The target was an ABM domain-containing protein from Alphaproteobacteria.

Target sequence: MSEHVHLIARLVPRVGQELALAQAMTSITPAVRGEPGCLAYTAHESRERPGTIVMYEVWESQAALDIHADGPNFRALAARFDELLGEPLAIELLHKIA

Starting nanobody binder, numbered sequentially along its chain: EVQLVESGGRLVRTGGSLRLSCAASGYTSNPYAMGWFRQAPGKEREVVAAILVYFNVPWYADSVKGRFTISRDNAKNTVYLQMNSLKPEDTAVYYCARSDRLTFGYVRPENYDYWGQGTQVTVSS

Predicted starting complex, target first:
Amino acid sequence: MSEHVHLIARLVPRVGQELALAQAMTSITPAVRGEPGCLAYTAHESRERPGTIVMYEVWESQAALDIHADGPNFRALAARFDELLGEPLAIELLHKIA
Amino acid sequence: EVQLVESGGRLVRTGGSLRLSCAASGYTSNPYAMGWFRQAPGKEREVVAAILVYFNVPWYADSVKGRFTISRDNAKNTVYLQMNSLKPEDTAVYYCARSDRLTFGYVRPENYDYWGQGTQVTVSS
Repeated sequence: MSEHVHLIARLVPRVGQELALAQAMTSITPAVRGEPGCLAYTAHESRERPGTIVMYEVWESQAALDIHADGPNFRALAARFDELLGEPLAIELLHKIA
Repeated sequence: EVQLVESGGRLVRTGGSLRLSCAASGYTSNPYAMGWFRQAPGKEREVVAAILVYFNVPWYADSVKGRFTISRDNAKNTVYLQMNSLKPEDTAVYYCARSDRLTFGYVRPENYDYWGQGTQVTVSS
């Protein structure tokens, strides 16, 4: 059985784009949750860095994540990263330990 | 052991174009990130462009946005930097780098595990 893929994604907004970034992540969330193999897709605003969005995601398999990364929802979002982000998209892959 | 070899650096005129290549060998898995960095005399090494491999997401320093493009050819295990509209300020030694760490911060040099020897790019007025 393949392990589920757990990850955190950190999106730091460009100055002046904090609301736009939050709206983009809110808008995309229902569509991504409907994608094959999406088990969790939850957007959080950092309490330490207001405006920064932290995603917690769980995908059924690496194949499901690969399909998402090449899919229309993510591509549409990523096309706006130059506009929305003040730092590069950062990903941390996780192993579940409990 | 992973080895990175850059090529393509040379003298070009302002407004010109140049394509750098970085061939990787000796690897056992996909990298977390691949990056291009540069260092001009008397300056600290700085990120130019990087690509997050798992999402195929490029990132560019503000100074090169719209002019430079990073890309990968996974079949040839090669990373490229297409540099257009070159300026004298782009003069530097350009380094290819690879990170195998599953962490944040792929634009910082300290998060890269393997480095090439560098290739000189000189942009004349």

All structures and binding effects described here were computed rather than measured.

## Variant 1: Tyr106Trp

Bearing the Tyr106Trp mutation in CDR3, the binder was predicted to bind the target about as strongly as before. Like the tyrosine, the tryptophan lay against target Pro88 and hydrogen-bonded to the backbone of target Leu89, suggesting that either aromatic donor suited this loop. Elsewhere, the backbone of binder Phe55 gained a hydrogen bond to target Arg75, while binder Leu52 lost its contact with target Leu89. The starting design remained the running best.

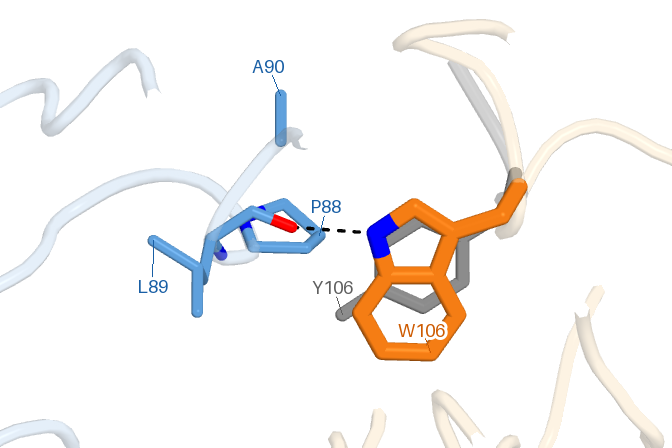
Tyr106Trp beside target Pro88, Leu89 and Ala90, with the old side chain in gray, the new one in orange and target residues in blue. Each close-up shows one of several predicted models, with close polar atoms joined by dashes; the text follows the consensus of the predictions, so the two can differ.

## Variant 2: Phe55Ile

Relative to the running best, Phe55Ile in CDR2 was predicted to disfavor complex formation. The phenylalanine had nestled among target Leu65, Ala69, Phe74 and Ile91, whereas the isoleucine variant could not be placed reliably on the target. Isoleucine is also hydrophobic, but its shorter, branched shape may have filled this site less well than a flat ring. The mutation was not kept.

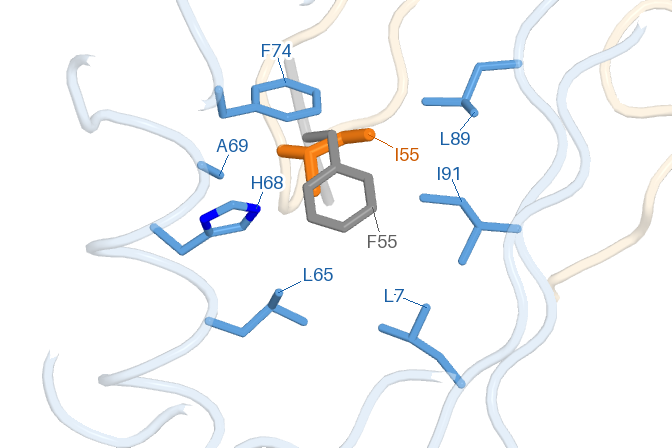
Phe55Ile among target residues including Leu65, Ala69, Phe74 and Ile91.

## Variant 3: Val107Phe

Taken on its own, Val107Phe in CDR3 appeared to weaken modelled binding and was set aside. The valine had rested on target Pro88, as had binder Trp59 and Tyr106. With phenylalanine, the binding geometry became uncertain. One possible reading was that the space around the proline could not take another large ring.

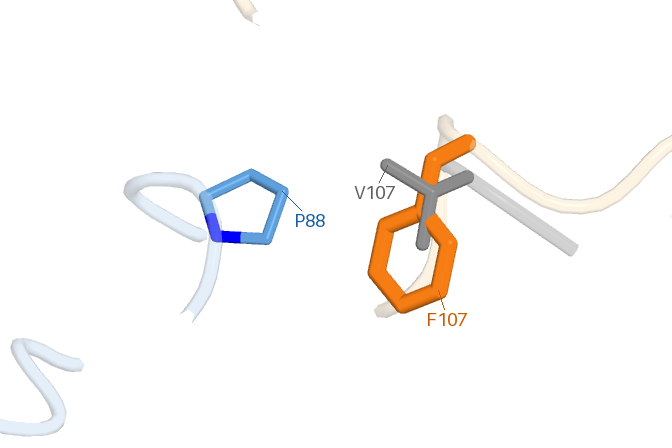
Val107Phe next to target Pro88.

## Variant 4: Trp59Ile

Trp59Ile in CDR2 was flagged for a predicted loss of affinity and was not retained. The tryptophan had lain against target Pro88, and no dependable arrangement of the complex emerged with isoleucine. Aromatic faces often pair well with proline rings, so a smaller aliphatic side chain may have been a poor substitute.

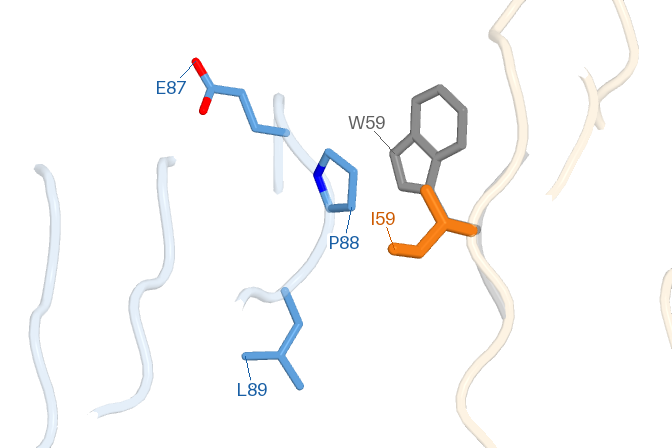
Trp59Ile, superimposed on the earlier design's pose, near target Glu87, Pro88 and Leu89.

## Variant 5: Leu102Pro

With Leu102Pro in CDR3, the binder was predicted to bind more strongly, and this variant became the running best. The leucine had only grazed target Glu92 and Leu93, whereas the proline settled against Glu92. A close approach between the positive charges of binder Lys65 and target Arg14 also disappeared. The more compact residue may have fitted better beside the target strand, with a possible contribution from reduced repulsion.

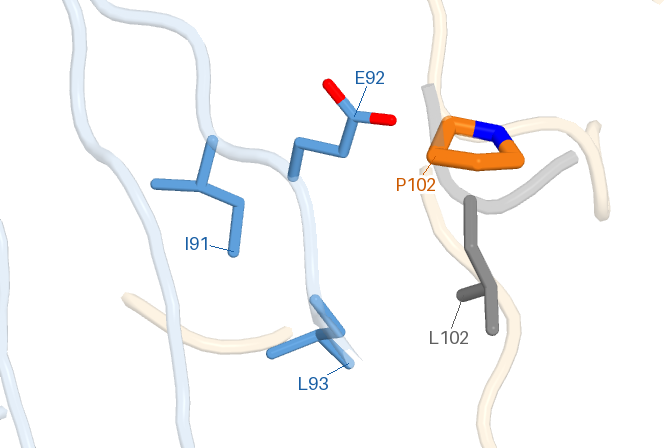
Leu102Pro alongside target Ile91, Glu92 and Leu93.

## Variant 6: Phe55Tyr

Compared with the running best, Phe55Tyr was computed to make complex formation less favorable and was dropped. The phenylalanine had contacted target Leu7, Leu65, Phe74 and Ile91. Tyrosine kept these partners, added target His68, Ala69 and Leu89, and hydrogen-bonded to target Glu57. The contacts therefore did not explain the decline, although burying a hydroxyl in a largely nonpolar site may have cost more than the new bond returned.

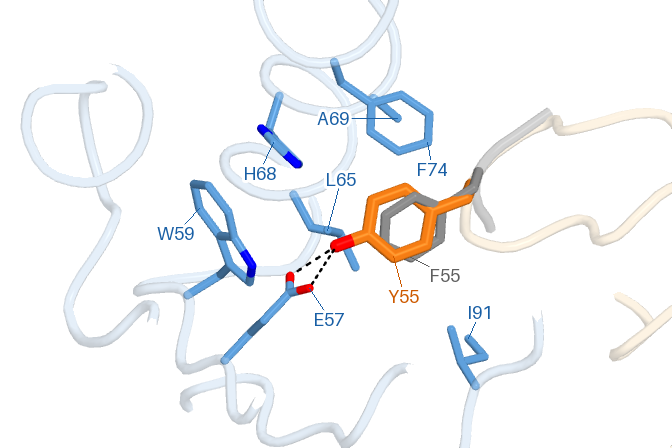
Phe55Tyr with surrounding target residues including Glu57, Leu65, His68, Phe74 and Ile91.

## Variant 7: Tyr106Phe

By itself, Tyr106Phe was predicted to disfavor binding, so the tyrosine stayed. It had both covered target Pro88 and hydrogen-bonded to the backbone of target Leu89, while the phenylalanine variant had no well-defined placement. Because tryptophan had kept that bond and been tolerated, the missing donor was a plausible cause.

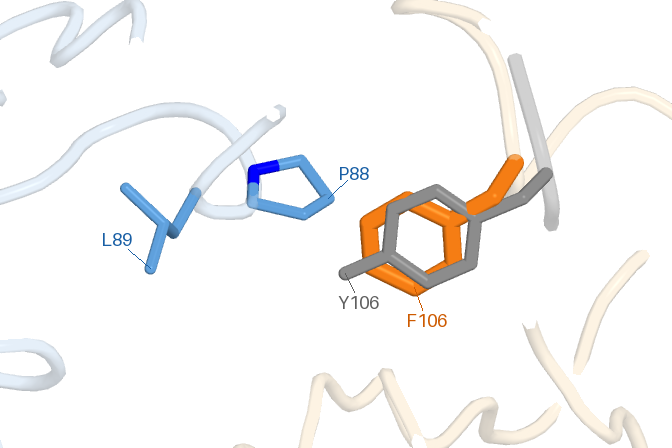
Tyr106Phe beside target Pro88 and Leu89.

## Variant 8: Leu52Phe

For Leu52Phe in CDR2, the prediction signalled a large loss of affinity. The leucine had fitted against target Leu89 and Ile91, but with phenylalanine the binder's position on the target was unresolved. Since both side chains are nonpolar, the bulk and rigidity of the ring were the likelier problem. Leucine was retained.

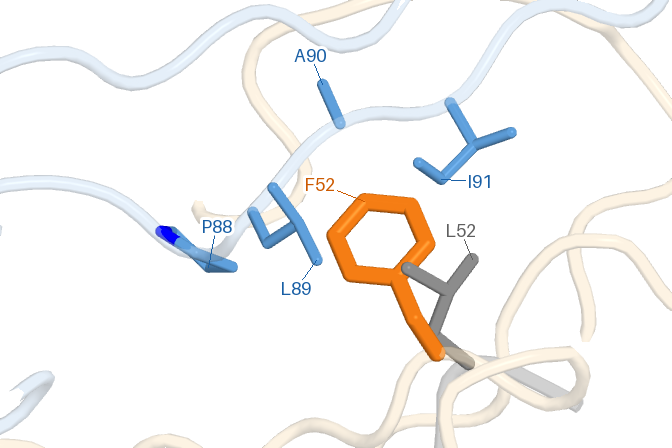
Leu52Phe facing target Pro88, Leu89, Ala90 and Ile91.

## Variant 9: Phe55Ala

Carrying Phe55Ala, the binder was expected to bind far less strongly, and the running best stood. The phenylalanine ring had bridged target Leu7 and Ile91 on the strands and target Leu65 and Phe74 on the helices. Alanine gave no trustworthy model of the complex, and its methyl group was presumably too small to span this hydrophobic pocket.

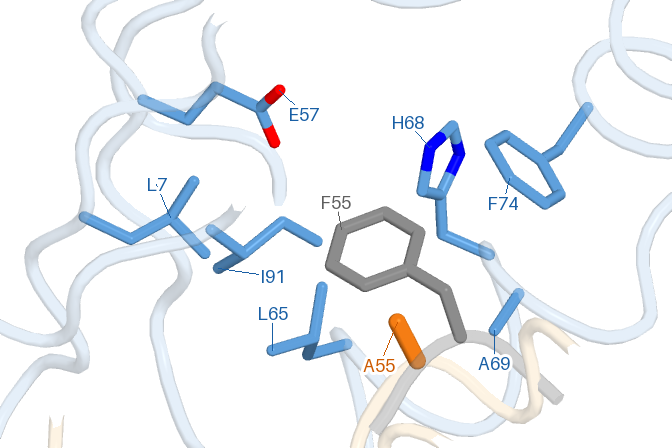
Phe55Ala amid target residues including Leu7, Leu65, Phe74 and Ile91.

## Variant 10: Phe55Arg

Against the running best, Phe55Arg was predicted to disfavor complex formation sharply and was discarded. Where phenylalanine had engaged target Leu7, Leu65, Phe74 and Ile91, no reliable contacts could be assigned to arginine. Its charged group is costly to remove from water, and nearby target Glu57 apparently did not make up for the otherwise hydrophobic surroundings.

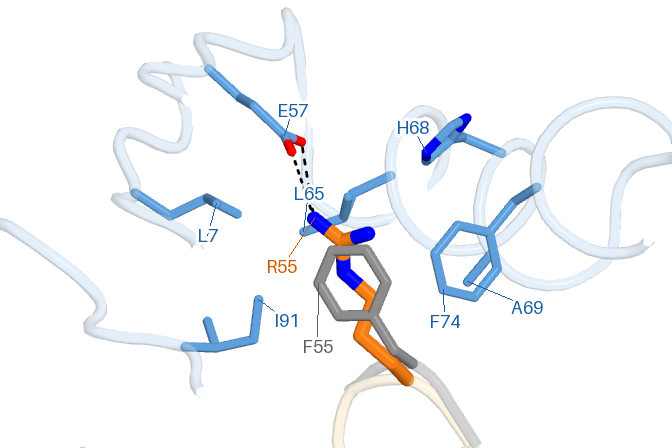
Phe55Arg near target residues including Leu7, Glu57, Leu65 and Phe74.

## Variant 11: Phe55Thr

In isolation, Phe55Thr appeared to weaken computed binding greatly and was not adopted. The ring's contacts with target Leu7, Leu65, Phe74 and Ile91 gave way to an uncertain binding mode. Threonine is short, branched and polar, so it probably offered neither the reach nor the nonpolar surface suited to the pocket.

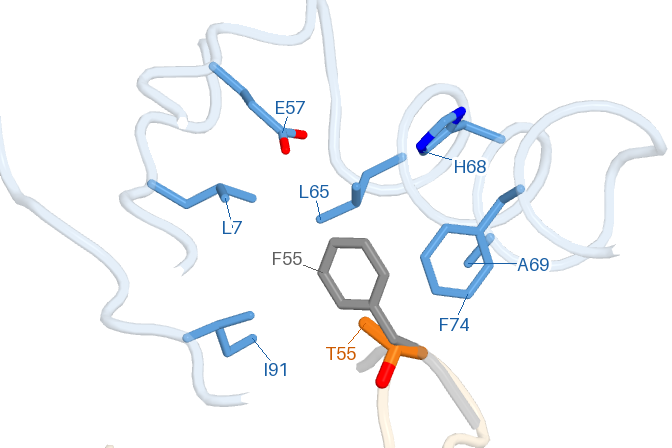
Phe55Thr, overlaid on the earlier design's pose, with target residues including Leu7, Leu65, Phe74 and Ile91.

## Variant 12: Phe104Ser

Phe104Ser in CDR3 was flagged for a predicted gain in affinity and joined Leu102Pro in the running best. The phenylalanine had leaned on target Arg10 and Ala90, while serine kept only the Ala90 contact, and binder Lys65 again approached the like-charged target Arg14. These changes did not account for the gain. A small polar residue may simply have been easier to accommodate in this part of the binder loop.

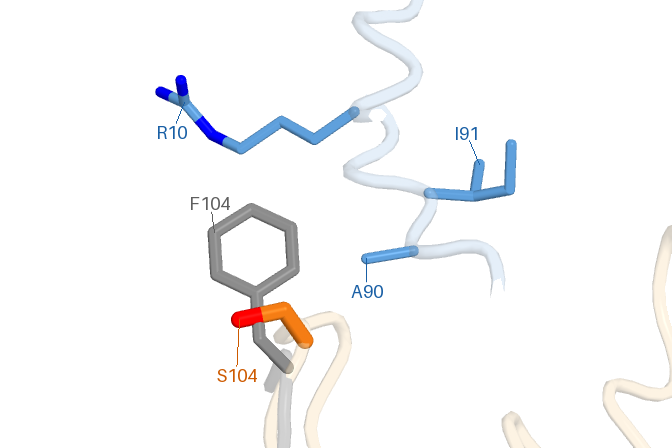
Phe104Ser beside target Arg10, Ala90 and Ile91.

## Variant 13: Asn56Asp

Bearing Asn56Asp in CDR2, the binder had essentially unchanged predicted binding strength. The asparagine had only brushed target Arg75, and the aspartate made no persistent target contact, despite carrying a charge opposite to the arginine's. Neighboring binder Phe55 lost its contact with target Leu7. Binder position 56 seemed peripheral, and the mutation was not carried forward.

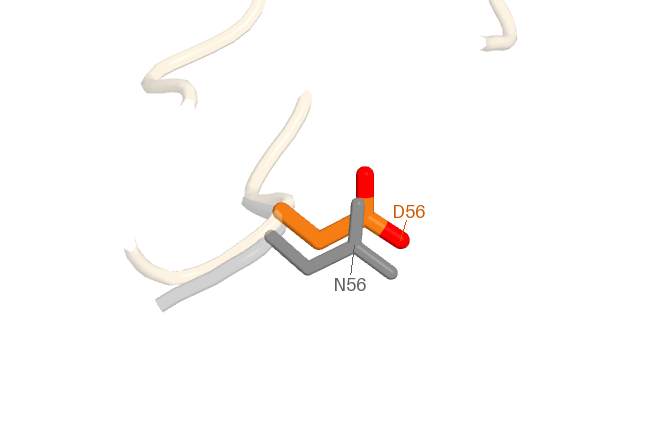
Asn56Asp on the binder, with no target residue near enough to be drawn.

## Variant 14: Tyr106Phe in the Ser104 background

Relative to the running best, which now included Ser104, Tyr106Phe was again predicted to disfavor complex formation and was left out. This time the contacts could be compared directly: the ring still lay on target Pro88, but the hydrogen bond to the backbone of target Leu89 was gone. This supported the inference that binder position 106 benefited from a donor as well as an aromatic surface.

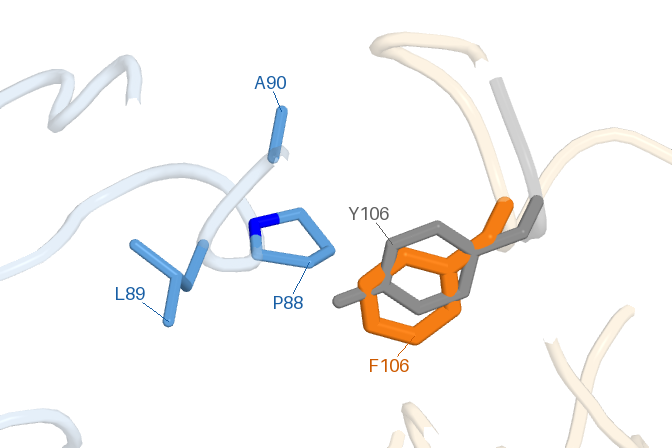
Tyr106Phe next to target Pro88, Leu89 and Ala90.

## Variant 15: Pro102Ser

Taken alone, Pro102Ser appeared neutral for modelled binding, and proline was kept. In this background the proline had made only glancing contact with target Ile91 and Glu92. Serine sat against target Leu93 and hydrogen-bonded to its backbone, with no evident net benefit. The tie suggested that proline's earlier advantage over leucine owed more to compactness than to its rigid ring, although serine's new bond could have offset a loss of rigidity.

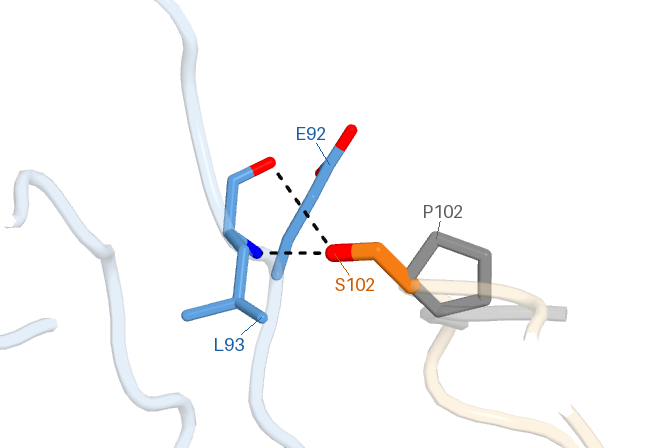
Pro102Ser alongside target Glu92 and Leu93.

## Variant 16: Tyr54Arg

For Tyr54Arg in CDR2, the prediction indicated little change in affinity. The tyrosine had rested against target Leu93, whereas the arginine hydrogen-bonded to target Gln62 on a helix. Binder Phe55 also lost contact with target Leu7. Exchanging nonpolar packing for a polar interaction seemed to be a roughly even trade, and the running best kept its tyrosine.

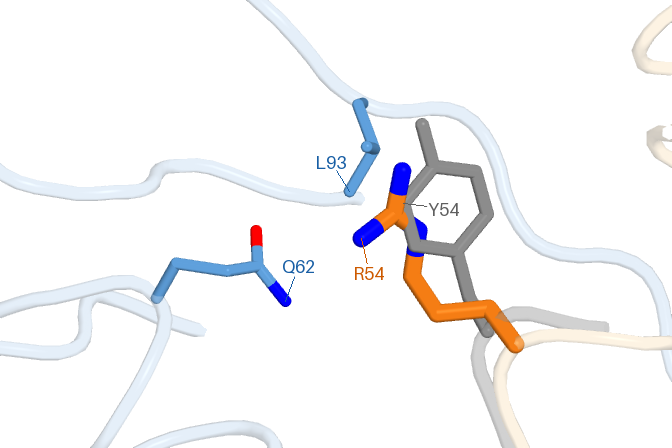
Tyr54Arg near target Gln62 and Leu93.

## Variant 17: Thr103Gly

With Thr103Gly in CDR3, the binder was predicted to bind far more strongly, and the mutation entered the running best. The threonine had scarcely reached target Ile91, and the glycine likewise only skimmed target Ala90 and Ile91. Adjacent binder Ser104, however, gained a contact with target Pro88. Glycine lacks a side chain and permits unusual backbone angles, so it may have let the loop settle more comfortably against the target. Its own contacts did not explain so large an effect.

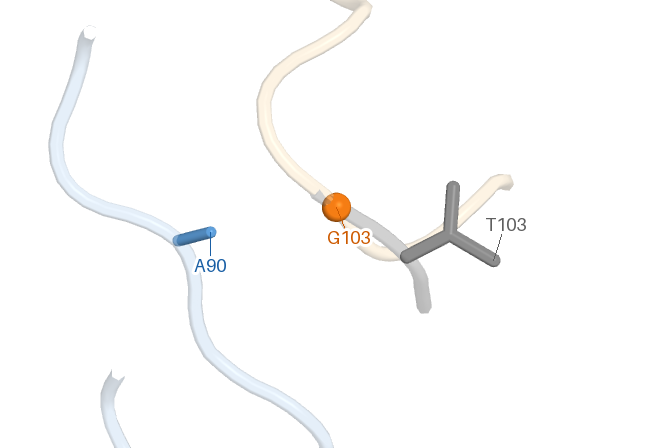
Thr103Gly beside target Ala90.

## Variant 18: Phe55Gly

Set against the running best, Phe55Gly was computed to disfavor complex formation severely and was rejected. The ring's packing with target Leu7, Leu65, Phe74 and Ile91 was replaced by faint contact with target Ala69 and Phe74. Binder Tyr54 left target Leu93 for target Leu65, Ala69 and Phe74, apparently occupying part of the vacated pocket without compensating for the loss. Binder Leu52 also parted from target Ile91, and binder Ser104 from target Pro88, suggesting that Phe55 helped to seat both loops.

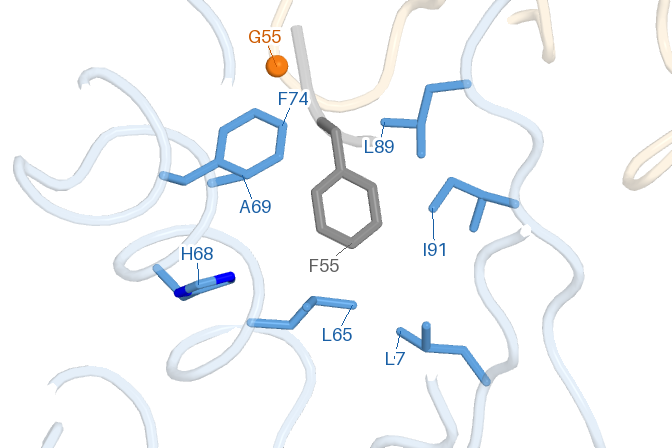
Phe55Gly among target residues including Leu7, Leu65, Ala69, Phe74 and Ile91.

## Variant 19: Gly103Asn

On its own, Gly103Asn was predicted to weaken binding greatly, so glycine remained. The glycine had lightly touched target Ala90 and Ile91, while the asparagine found no stable partner on the target. Binder Ser104 also lost the contact with target Pro88 that had appeared with glycine. As both threonine and asparagine fared much worse than glycine, a side chain here probably hindered the preferred shape or approach of the loop.

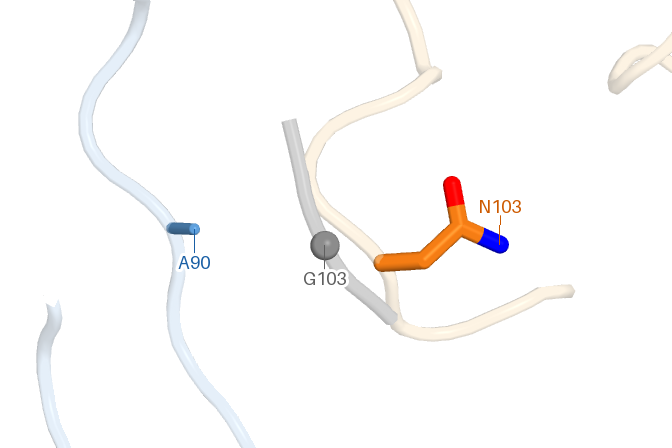
Gly103Asn next to target Ala90.

## The overall best design

The best design was variant 17, which combined Leu102Pro, Thr103Gly and Phe104Ser. Its predicted binding was far better than that of the starting design, and its interface was modelled with confidence.

Final sequence: EVQLVESGGRLVRTGGSLRLSCAASGYTSNPYAMGWFRQAPGKEREVVAAILVYFNVPWYADSVKGRFTISRDNAKNTVYLQMNSLKPEDTAVYYCARSDRPGSGYVRPENYDYWGQGTQVTVSS

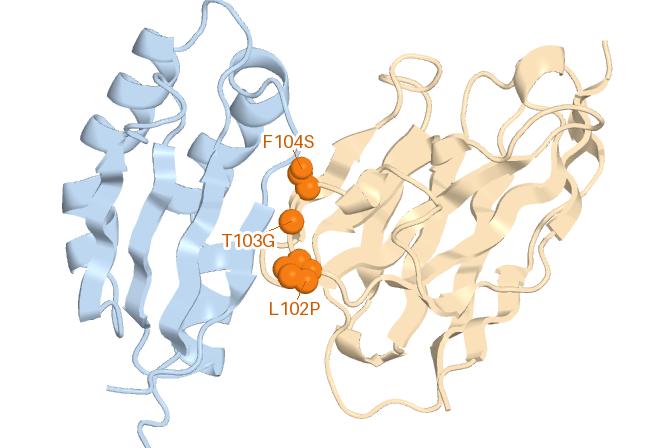
The whole final complex, with the target in pale blue, the binder in pale orange and the side chains that differ from the start as orange spheres.

## What the predictions favored

The predictions favored phenylalanine at binder position 55, in the hydrophobic pocket formed by target Leu7, Leu65, Phe74 and Ile91. Isoleucine and tyrosine fared worse there, and alanine, glycine, threonine and arginine far worse. Binder Leu52, against target Leu89 and Ile91, was strongly preferred to the bulkier phenylalanine. In the final model, binder Val57 also met target Phe74 and Phe81, and binder Tyr32 in CDR1 lay against target Ile91 and hydrogen-bonded to its backbone, though neither position was varied.

Around target Pro88, the preferred binder residues were a broad aromatic Trp59, a compact Val107 and, at position 106, an aromatic side chain able to donate a hydrogen bond to the backbone of target Leu89. Tyrosine and tryptophan both served in that role. The choices to avoid were isoleucine at 59 and phenylalanine at 106 or 107.

Along target residues 90 to 93, the predictions favored small binder residues: proline or serine at 102, serine rather than phenylalanine at 104, and above all glycine at 103. Charges introduced at binder positions 54 and 56 made little difference. Binder Lys65, in the framework, ended in a salt bridge with target Asp82 but still lay near target Arg14, and its net contribution was untested. Overall, predicted binding was strongest when the hydrophobic anchors and the backbone hydrogen bond from position 106 were preserved and binder positions 102 to 104 carried little bulk.